The target is structural protein P5 from Aeromonas.

Target sequence: MAKLFCELRGLRNNNPGNIDYHASNPWNGLDSAKPSDGRFCRFISPEYGIRAMARVLRNYTKRDGLPGVGGPGIDTVQEVINRWAPPSENVTSAYVAQVAKALGVNPDIPINIADRTTLATLIAAIIRHENGLQPYSVELILRGIDMA

Starting minibinder: MTQKSKDEAIERKAIEAFLPYLAGAIEYYKRKGLSPKEVAAFARLYISVFQLQLQLMRQFFEARRAQ

Predicted structure:
Amino acid sequence: MAKLFCELRGLRNNNPGNIDYHASNPWNGLDSAKPSDGRFCRFISPEYGIRAMARVLRNYTKRDGLPGVGGPGIDTVQEVINRWAPPSENVTSAYVAQVAKALGVNPDIPINIADRTTLATLIAAIIRHENGLQPYSVELILRGIDMA
Amino acid sequence: MTQKSKDEAIERKAIEAFLPYLAGAIEYYKRKGLSPKEVAAFARLYISVFQLQLQLMRQFFEARRAQ
């Protein structure tokens, strides 16, 4: 096994979105013996980590969006990434640009997060940014989404 | 053969392998009965994921050559 993959926290945890662990919000598919690495969830397989990403992203349309950006709720690449990765943890402008490029959209126009292929592309772009690579097949990503 | 030329050959082989993989995915969704519009959306998804992997490969090669 490549040493690099073992050292990538999100990939090791089967949590490529680096979703924080909270005992009050136990995700399906957490490792029952070790549900976190001290901060981030540990899932039993990458499909469950991607399922959790899909559920978080789908719920964004129910949250307050940025003033003057897109429609109501969080429904643009700019809004999604601002909520997913606050500026204190990442370089948000570069992150937003990379994700928007993957989707082929301007970052301030509404996207349909409910659309299966749109959501899959969004997840792949987030995984690539969060971990430096995106190692999962389209089929695995879609399985995780379909479990959500 | 320069390191740059070797890196470009690896990239070309990755693109050549991707094409039949994409074709197989397209045929799979056609057999599942998806409309041409739906099949095209899945094809774009496969292409987008491959482009992310290709970007990473290119960045790795560029970084290695700069050392």
């Amino acid at each position: 096994m490549a040493k690099l993959f073992c050292e990538l926290r999100g990939l090791r945890n089967n949590n490529p979105g680096n979703i924080d662990y909270h005992a009050s919000n136990p995700w399906n598919g957490l490792d029952s013996a070790k549900p976190s690495d001290g901060r981030f969830c540990r899932f039993i397989s990458p499909e469950y980590g991607i399922r959790a990403m899909a559920r978080v992203l789908r719920n964004y349309t129910k949250r307050d969006g940025l003033p003057g950006v897109g429609g109501p709720g969080i429904d643009t690449v700019q809004e999604v990434i601002n909520r997913w990765a606050p500026p204190s943890e990442n370089v948000t402008s570069a992150y937003v640009a990379q994700v928007a490029k993957a989707l082929g959209v301007n970052p301030d126009i509404p996207i349909n997060i409910a659309d299966r292929t749109t959501l899959a592309t969004l997840i792949a772009a987030i995984i690539r940014h969060e971990n430096g690579l995106q190692p999962y097949s389209v089929e695995l990503i879609l399985r995780g989404i379909d479990m959500a | 053969m320069t390191q740059k030329s070797k890196d470009e050959a690896i990239e070309r082989k990755a693109i050549e392998a991707f094409l039949p993989y994409l074709a197989g995915a397209i045929e799979y969704y056609k057999r599942k009965g998806l409309s041409p519009k739906e099949v095209a959306a899945f094809a774009r998804l496969y292409i987008s994921v491959f482009q992310l992997q290709l970007q990473l490969m290119r960045q790795f090669f560029e970084a290695r050559r700069a050392q």

All structures and effects described here come from computation, and none has been measured by experiment.

The first mutant makes the swap Y46A in the starting design, which serves as the current lead. Tyr46, on the binder's second helix, rests against target Val138 and Glu139 and hydrogen-bonds to the latter. The swap is predicted to destabilize binding. No reliable bound arrangement emerges, probably because alanine supplies neither the ring's surface nor its hydroxyl.

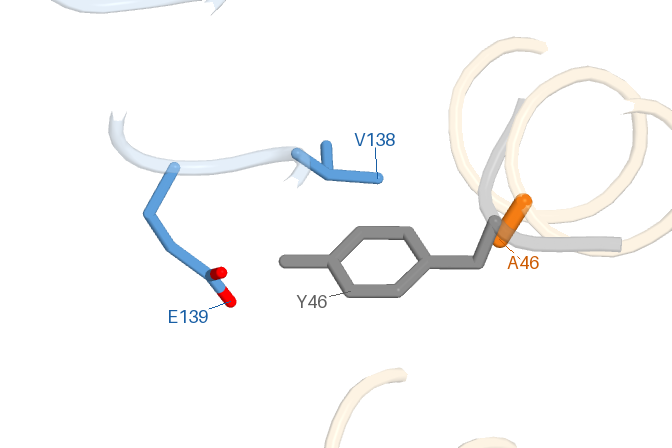
Y46A laid onto the earlier pose beside target Val138 and Glu139, with the old side chain gray, the new one orange and target residues blue. Dashes in these pictures mark polar contacts in a single prediction; only those that persist from model to model count as bonds in the text.

Q53M replaces a second-helix glutamine that hydrogen-bonds to the backbone of Gln134 in a target loop. This form of the binder is predicted to grip less tightly than the current lead. Its placement is uncertain, and the cause could be the missing bond or a poor fit of methionine against the loop.

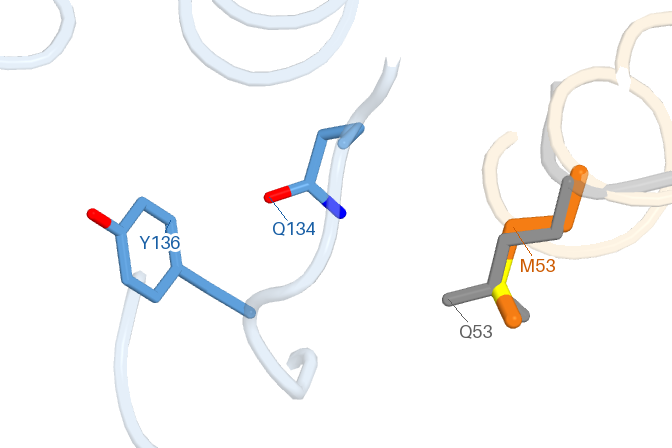
Q53M laid onto the earlier pose, with target Gln134 and Tyr136.

F42V changes a second-helix phenylalanine that lies against target Arg116, Thr117 and Leu142. The binder bearing it underperforms the current lead in the prediction. It cannot be placed with confidence, and valine may be too short to cover this helical patch.

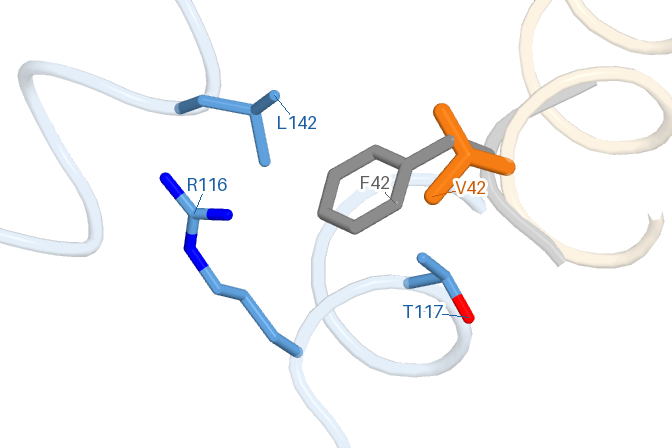
F42V laid onto the earlier pose, with target Arg116, Thr117 and Leu142.

Y29D alters the binder's first helix, where Tyr29 only grazes target Leu142. For this mutant, the computed association is disfavored relative to the current lead. The bound arrangement is unresolved, and the loss of so faint a contact does not readily explain the result.

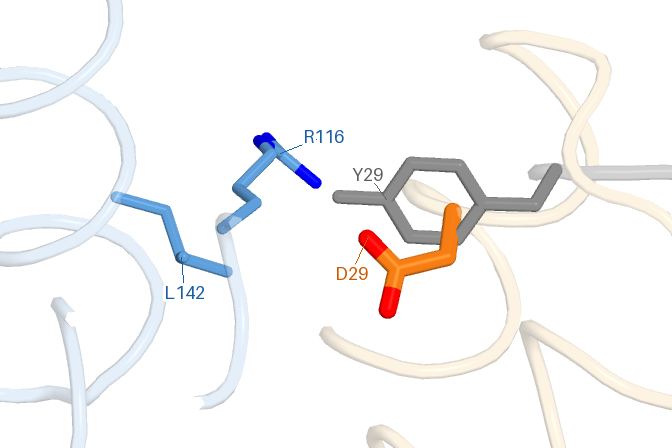
Y29D, with target Arg116 and Leu142.

F42Y adds a hydroxyl to the binder ring that meets target Arg116, Thr117 and Leu142. The swap is predicted to render the binder far more potent at binding, and this mutant becomes the current lead. Tyr42 stays against Thr117 and hydrogen-bonds to Arg116. Elsewhere, binder Phe60 gains contact with target Met1, while binder Gln59 loses its hydrogen bond to target Arg128. The likely advantage is a polar anchor added to an intact ring, though the other shifts may contribute.

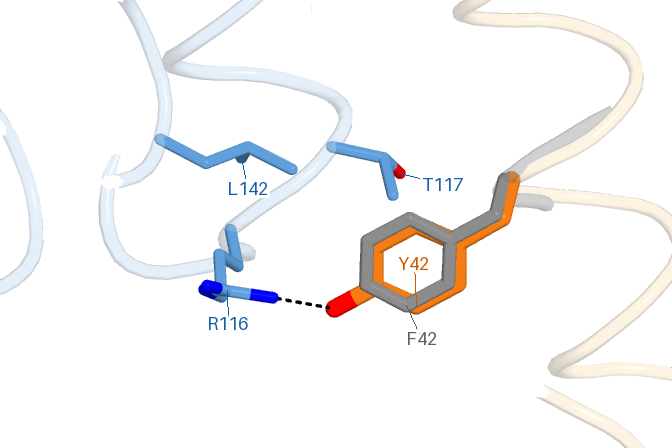
F42Y, with target Arg116, Thr117 and Leu142.

Q59E puts an acid late in the second helix, where Gln59 now only brushes target Arg128. The predicted effect on binding is favorable, and the swap joins Tyr42 in the current lead. Glu59 forms a salt bridge with Arg128, whose positive charge presumably suits a carboxylate better than a neutral amide.

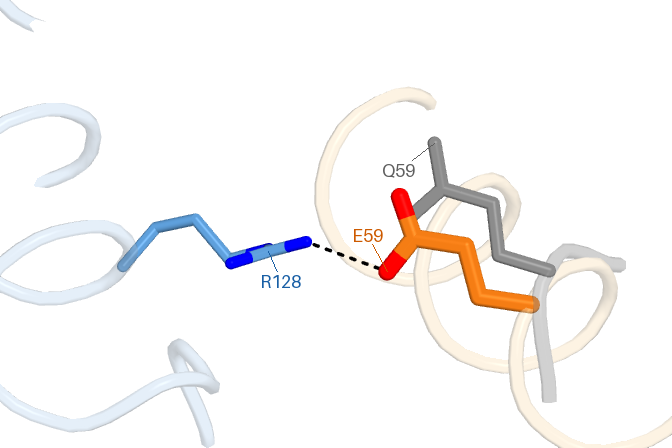
Q59E, with target Arg128.

Y42T exchanges the binder tyrosine that bonds to target Arg116 and rests on Thr117. The computed verdict is strongly destabilizing for binding. No dependable pose results. Threonine has a hydroxyl too, but probably holds it too close to the backbone to stand in for tyrosine.

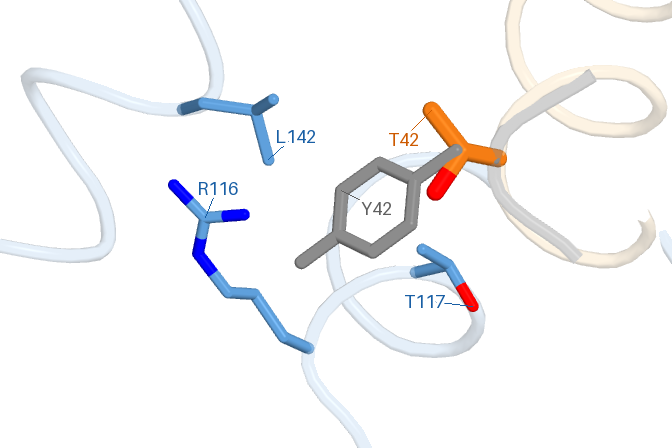
Y42T, with target Arg116, Thr117 and Leu142.

E59D shortens the binder acid paired with target Arg128. This form is expected to grip about as tightly as the current lead, which keeps Glu59. Aspartate makes the same salt bridge, suggesting that charge matters more than length opposite a flexible arginine.

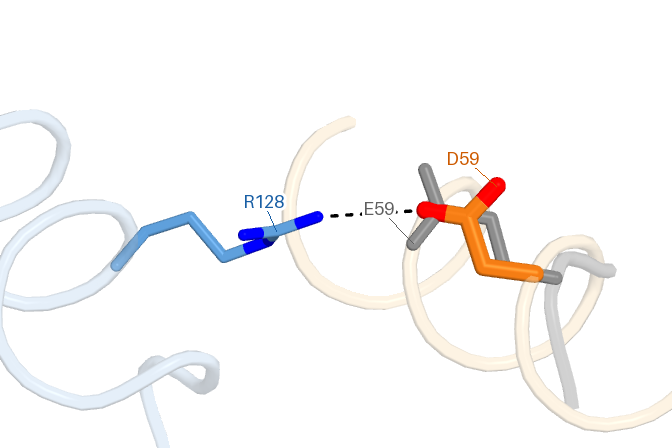
E59D, with target Arg128.

Y42Q puts a flexible amide in place of the binder ring that engages target Arg116 and Thr117. The binder bearing it is predicted to fall far behind the current lead. The model offers no trustworthy placement. Glutamine can form hydrogen bonds, so that ability seems insufficient without the ring's shape and reach.

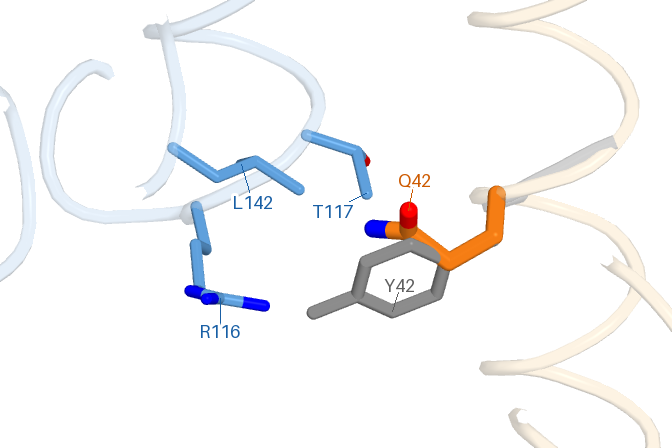
Y42Q laid onto the earlier pose, with target Arg116, Thr117 and Leu142.

Y46I replaces the binder tyrosine that covers target Val138 and bonds to Glu139. For this mutant, modelled association is heavily disfavored relative to the current lead. As with alanine, the pose is undetermined. A larger hydrophobic group apparently cannot replace tyrosine either, although neither swap separates the ring's role from the hydroxyl's.

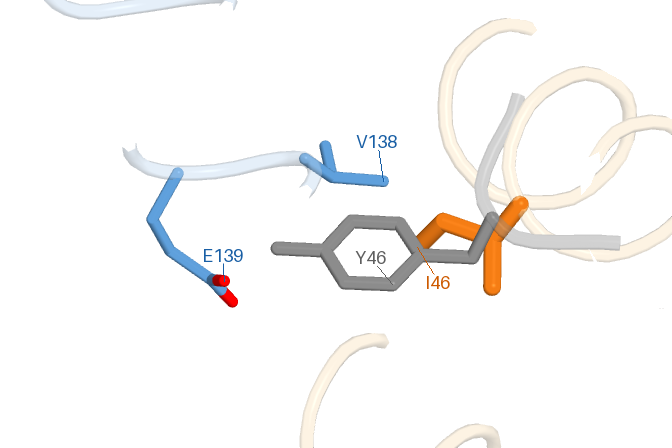
Y46I laid onto the earlier pose, with target Val138 and Glu139.

V49Y enlarges a second-helix residue that sits against target Val138. The swap is predicted to leave the binder far less potent at binding than the current lead. No convincing complex emerges, plausibly because the middle of the interface has too little room for a ring.

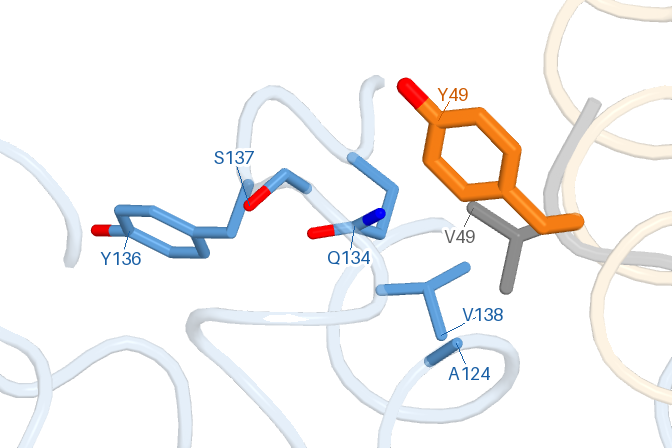
V49Y, with target Ala124, Gln134, Tyr136, Ser137 and Val138.

L56A trims a second-helix leucine that contacts Leu133 in the target loop. The computed effect on binding is favorable, so the current lead now carries Ala56 along with Tyr42 and Glu59. Alanine still touches Leu133, and binder Leu52 regains a contact with target Ala125 that it has in the starting design. The smaller side chain may let the helix settle more snugly.

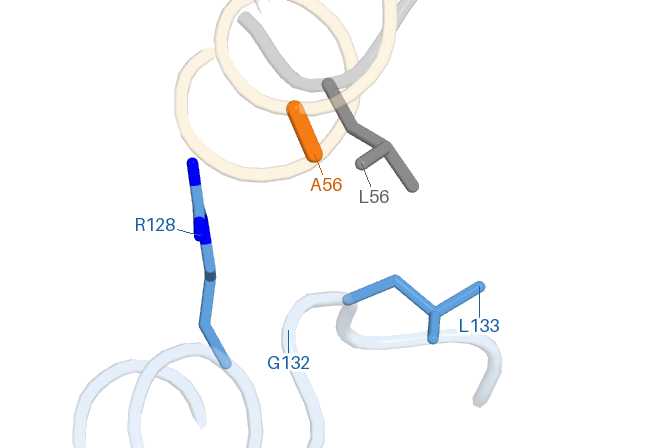
L56A, with target Arg128, Gly132 and Leu133.

L52K introduces a charge in the second helix where Leu52 nestles among target Ala102, Ala124, Ala125 and Arg128. The prediction is a large destabilization of binding. The binder adopts a different pose, in which Lys52 lies against target Asp115, forms a salt bridge with it and hydrogen-bonds to Thr117. The original site, lined with alanines and flanked by a positive charge, probably cannot accommodate lysine, and the new polar contacts do not appear to compensate.

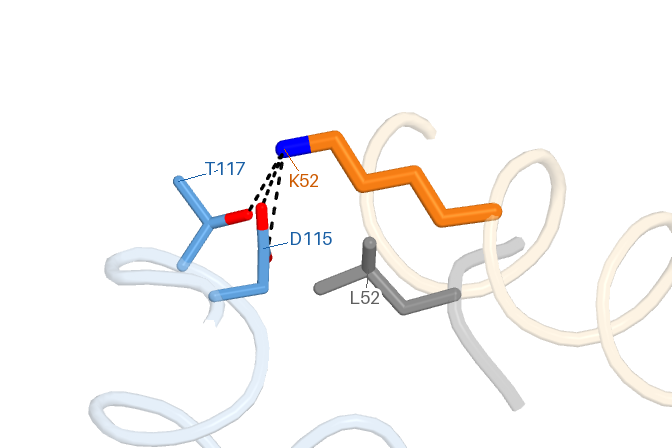
L52K with the old binder laid onto the new pose, beside target Asp115 and Thr117.

R44K changes a second-helix arginine that has no consistent contact with the target. This form is predicted to hold on about as tightly as the current lead, and Arg44 stays. Lysine merely skims target Leu103, as would fit a peripheral position where either basic residue serves.

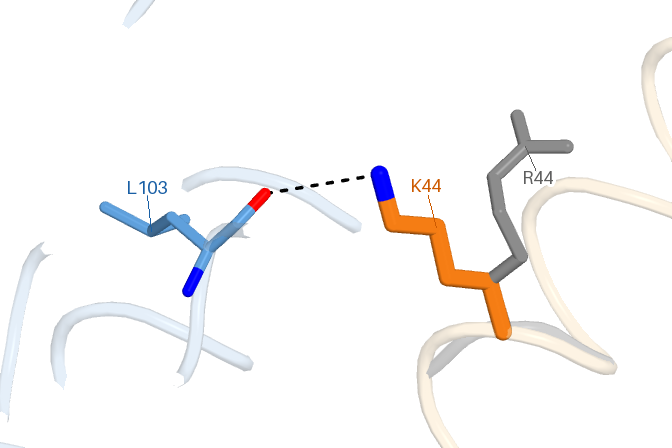
R44K, with target Leu103.

Q53G removes the binder side chain that bonds to the backbone of target Gln134. The binder bearing it performs much like the current lead in the prediction, and the swap is not kept. Glycine makes no lasting contact, so the hydrogen bond looks dispensable here. The earlier methionine result may therefore reflect an awkward fit, although that swap is made in a different background.

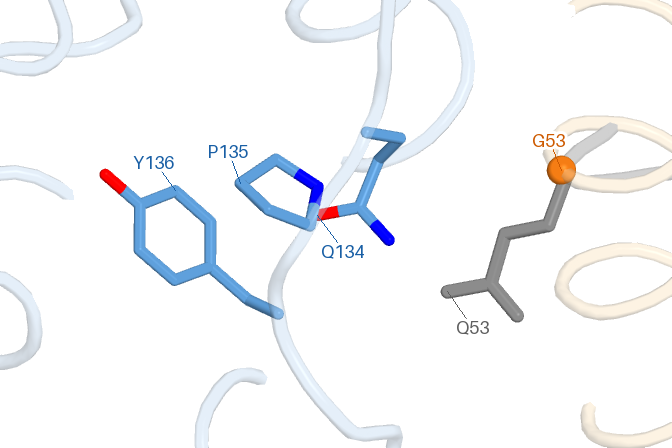
Q53G, with target Gln134, Pro135 and Tyr136.

E59D comes up again, now alongside Ala56, shortening the binder's partner for target Arg128. Predicted association is on par with the current lead, which retains glutamate. The salt bridge again survives, supporting the idea that either acid will do.

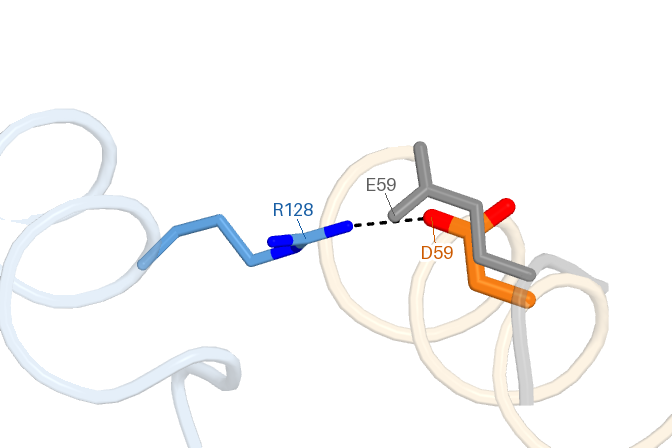
E59D in the Ala56 binder, with target Arg128.

Y42N substitutes a short amide for the binder tyrosine that bonds to target Arg116 and leans on Thr117. The swap is expected to make the binder less potent at binding than the current lead. Asn42 has only glancing contact with target Arg116, Thr117 and Leu142, and binder Ser48 loses a hydrogen bond to the backbone of target Ala102. Removing the ring may loosen the fit farther along the helix.

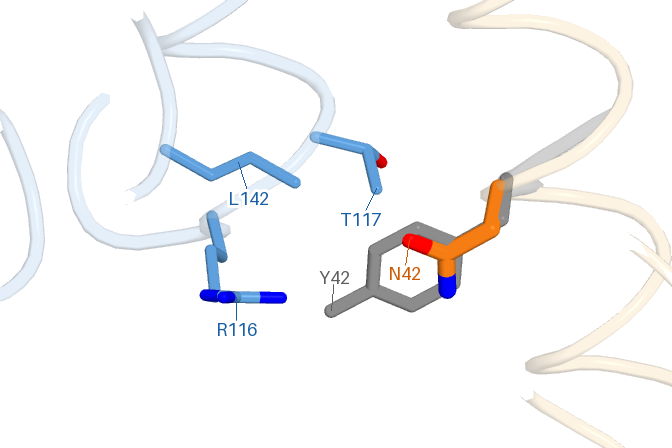
Y42N, with target Arg116, Thr117 and Leu142.

Q55E places an acid in the second helix where Gln55 lightly touches target Arg128. The modelled effect on binding is neutral, and the current lead is unchanged. Glu55 forms a salt bridge with target Lys101, but the cost of drawing both charges away from water may cancel the benefit.

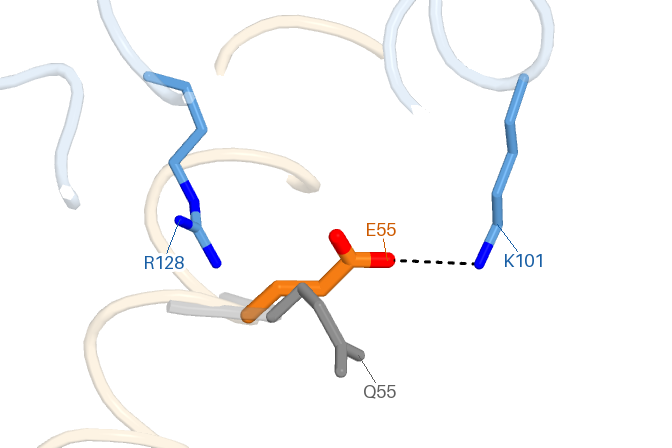
Q55E, with target Lys101 and Arg128.

Y42S puts a small hydroxyl-bearing residue where binder Tyr42 meets target Arg116 and Thr117. The predicted verdict is strongly destabilizing relative to the current lead. Ser42 scarcely reaches Thr117, again suggesting that the hydroxyl needs a ring to position it. The contacts do not clearly explain why asparagine costs less than serine, threonine or glutamine.

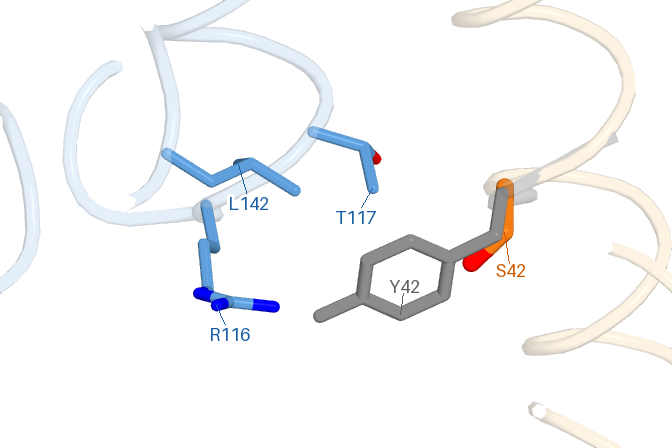
Y42S, with target Arg116, Thr117 and Leu142.

The best design of the series carries F42Y/L56A/Q59E. It is predicted to bind far better than the starting design, and its interface is modelled with confidence.

Final sequence: MTQKSKDEAIERKAIEAFLPYLAGAIEYYKRKGLSPKEVAAYARLYISVFQLQLQAMREFFEARRAQ

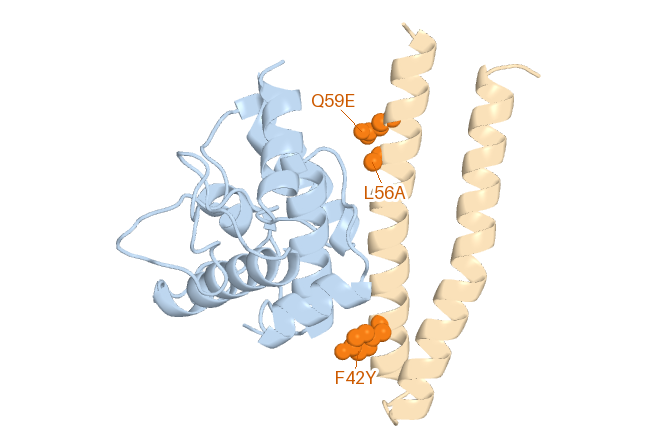
The whole final complex, with the target pale blue, the binder pale orange and the side chains of F42Y/L56A/Q59E as orange spheres.

The predictions favor a binder that presents its second helix to the target, with tyrosines at positions 42 and 46. Tyr42 bonds to target Arg116 and rests on Thr117, while Tyr46 covers target Val138 and bonds to Glu139. The middle of the helix favors aliphatic side chains of suitable size: compact Val49 against target Val138, Leu52 on the patch around target Ala124 and Ala125, and alanine over leucine at position 56, facing target Leu133. Position 59 does best with an acid of either length opposite target Arg128.

Binder Leu45 also lies across target Thr117, Ala120, Thr121, Val138 and Leu142, and binder Tyr21 and Ser48 hydrogen-bond to target Glu139 and the Ala102 backbone, respectively, but no mutant tests these positions. Lysine at binder position 44, glycine at 53 and glutamate at 55 make little predicted difference. The predictions argue against nonaromatic replacements at 42 or 46, a bulky ring at 49, lysine at 52, methionine at 53 and aspartate at 29.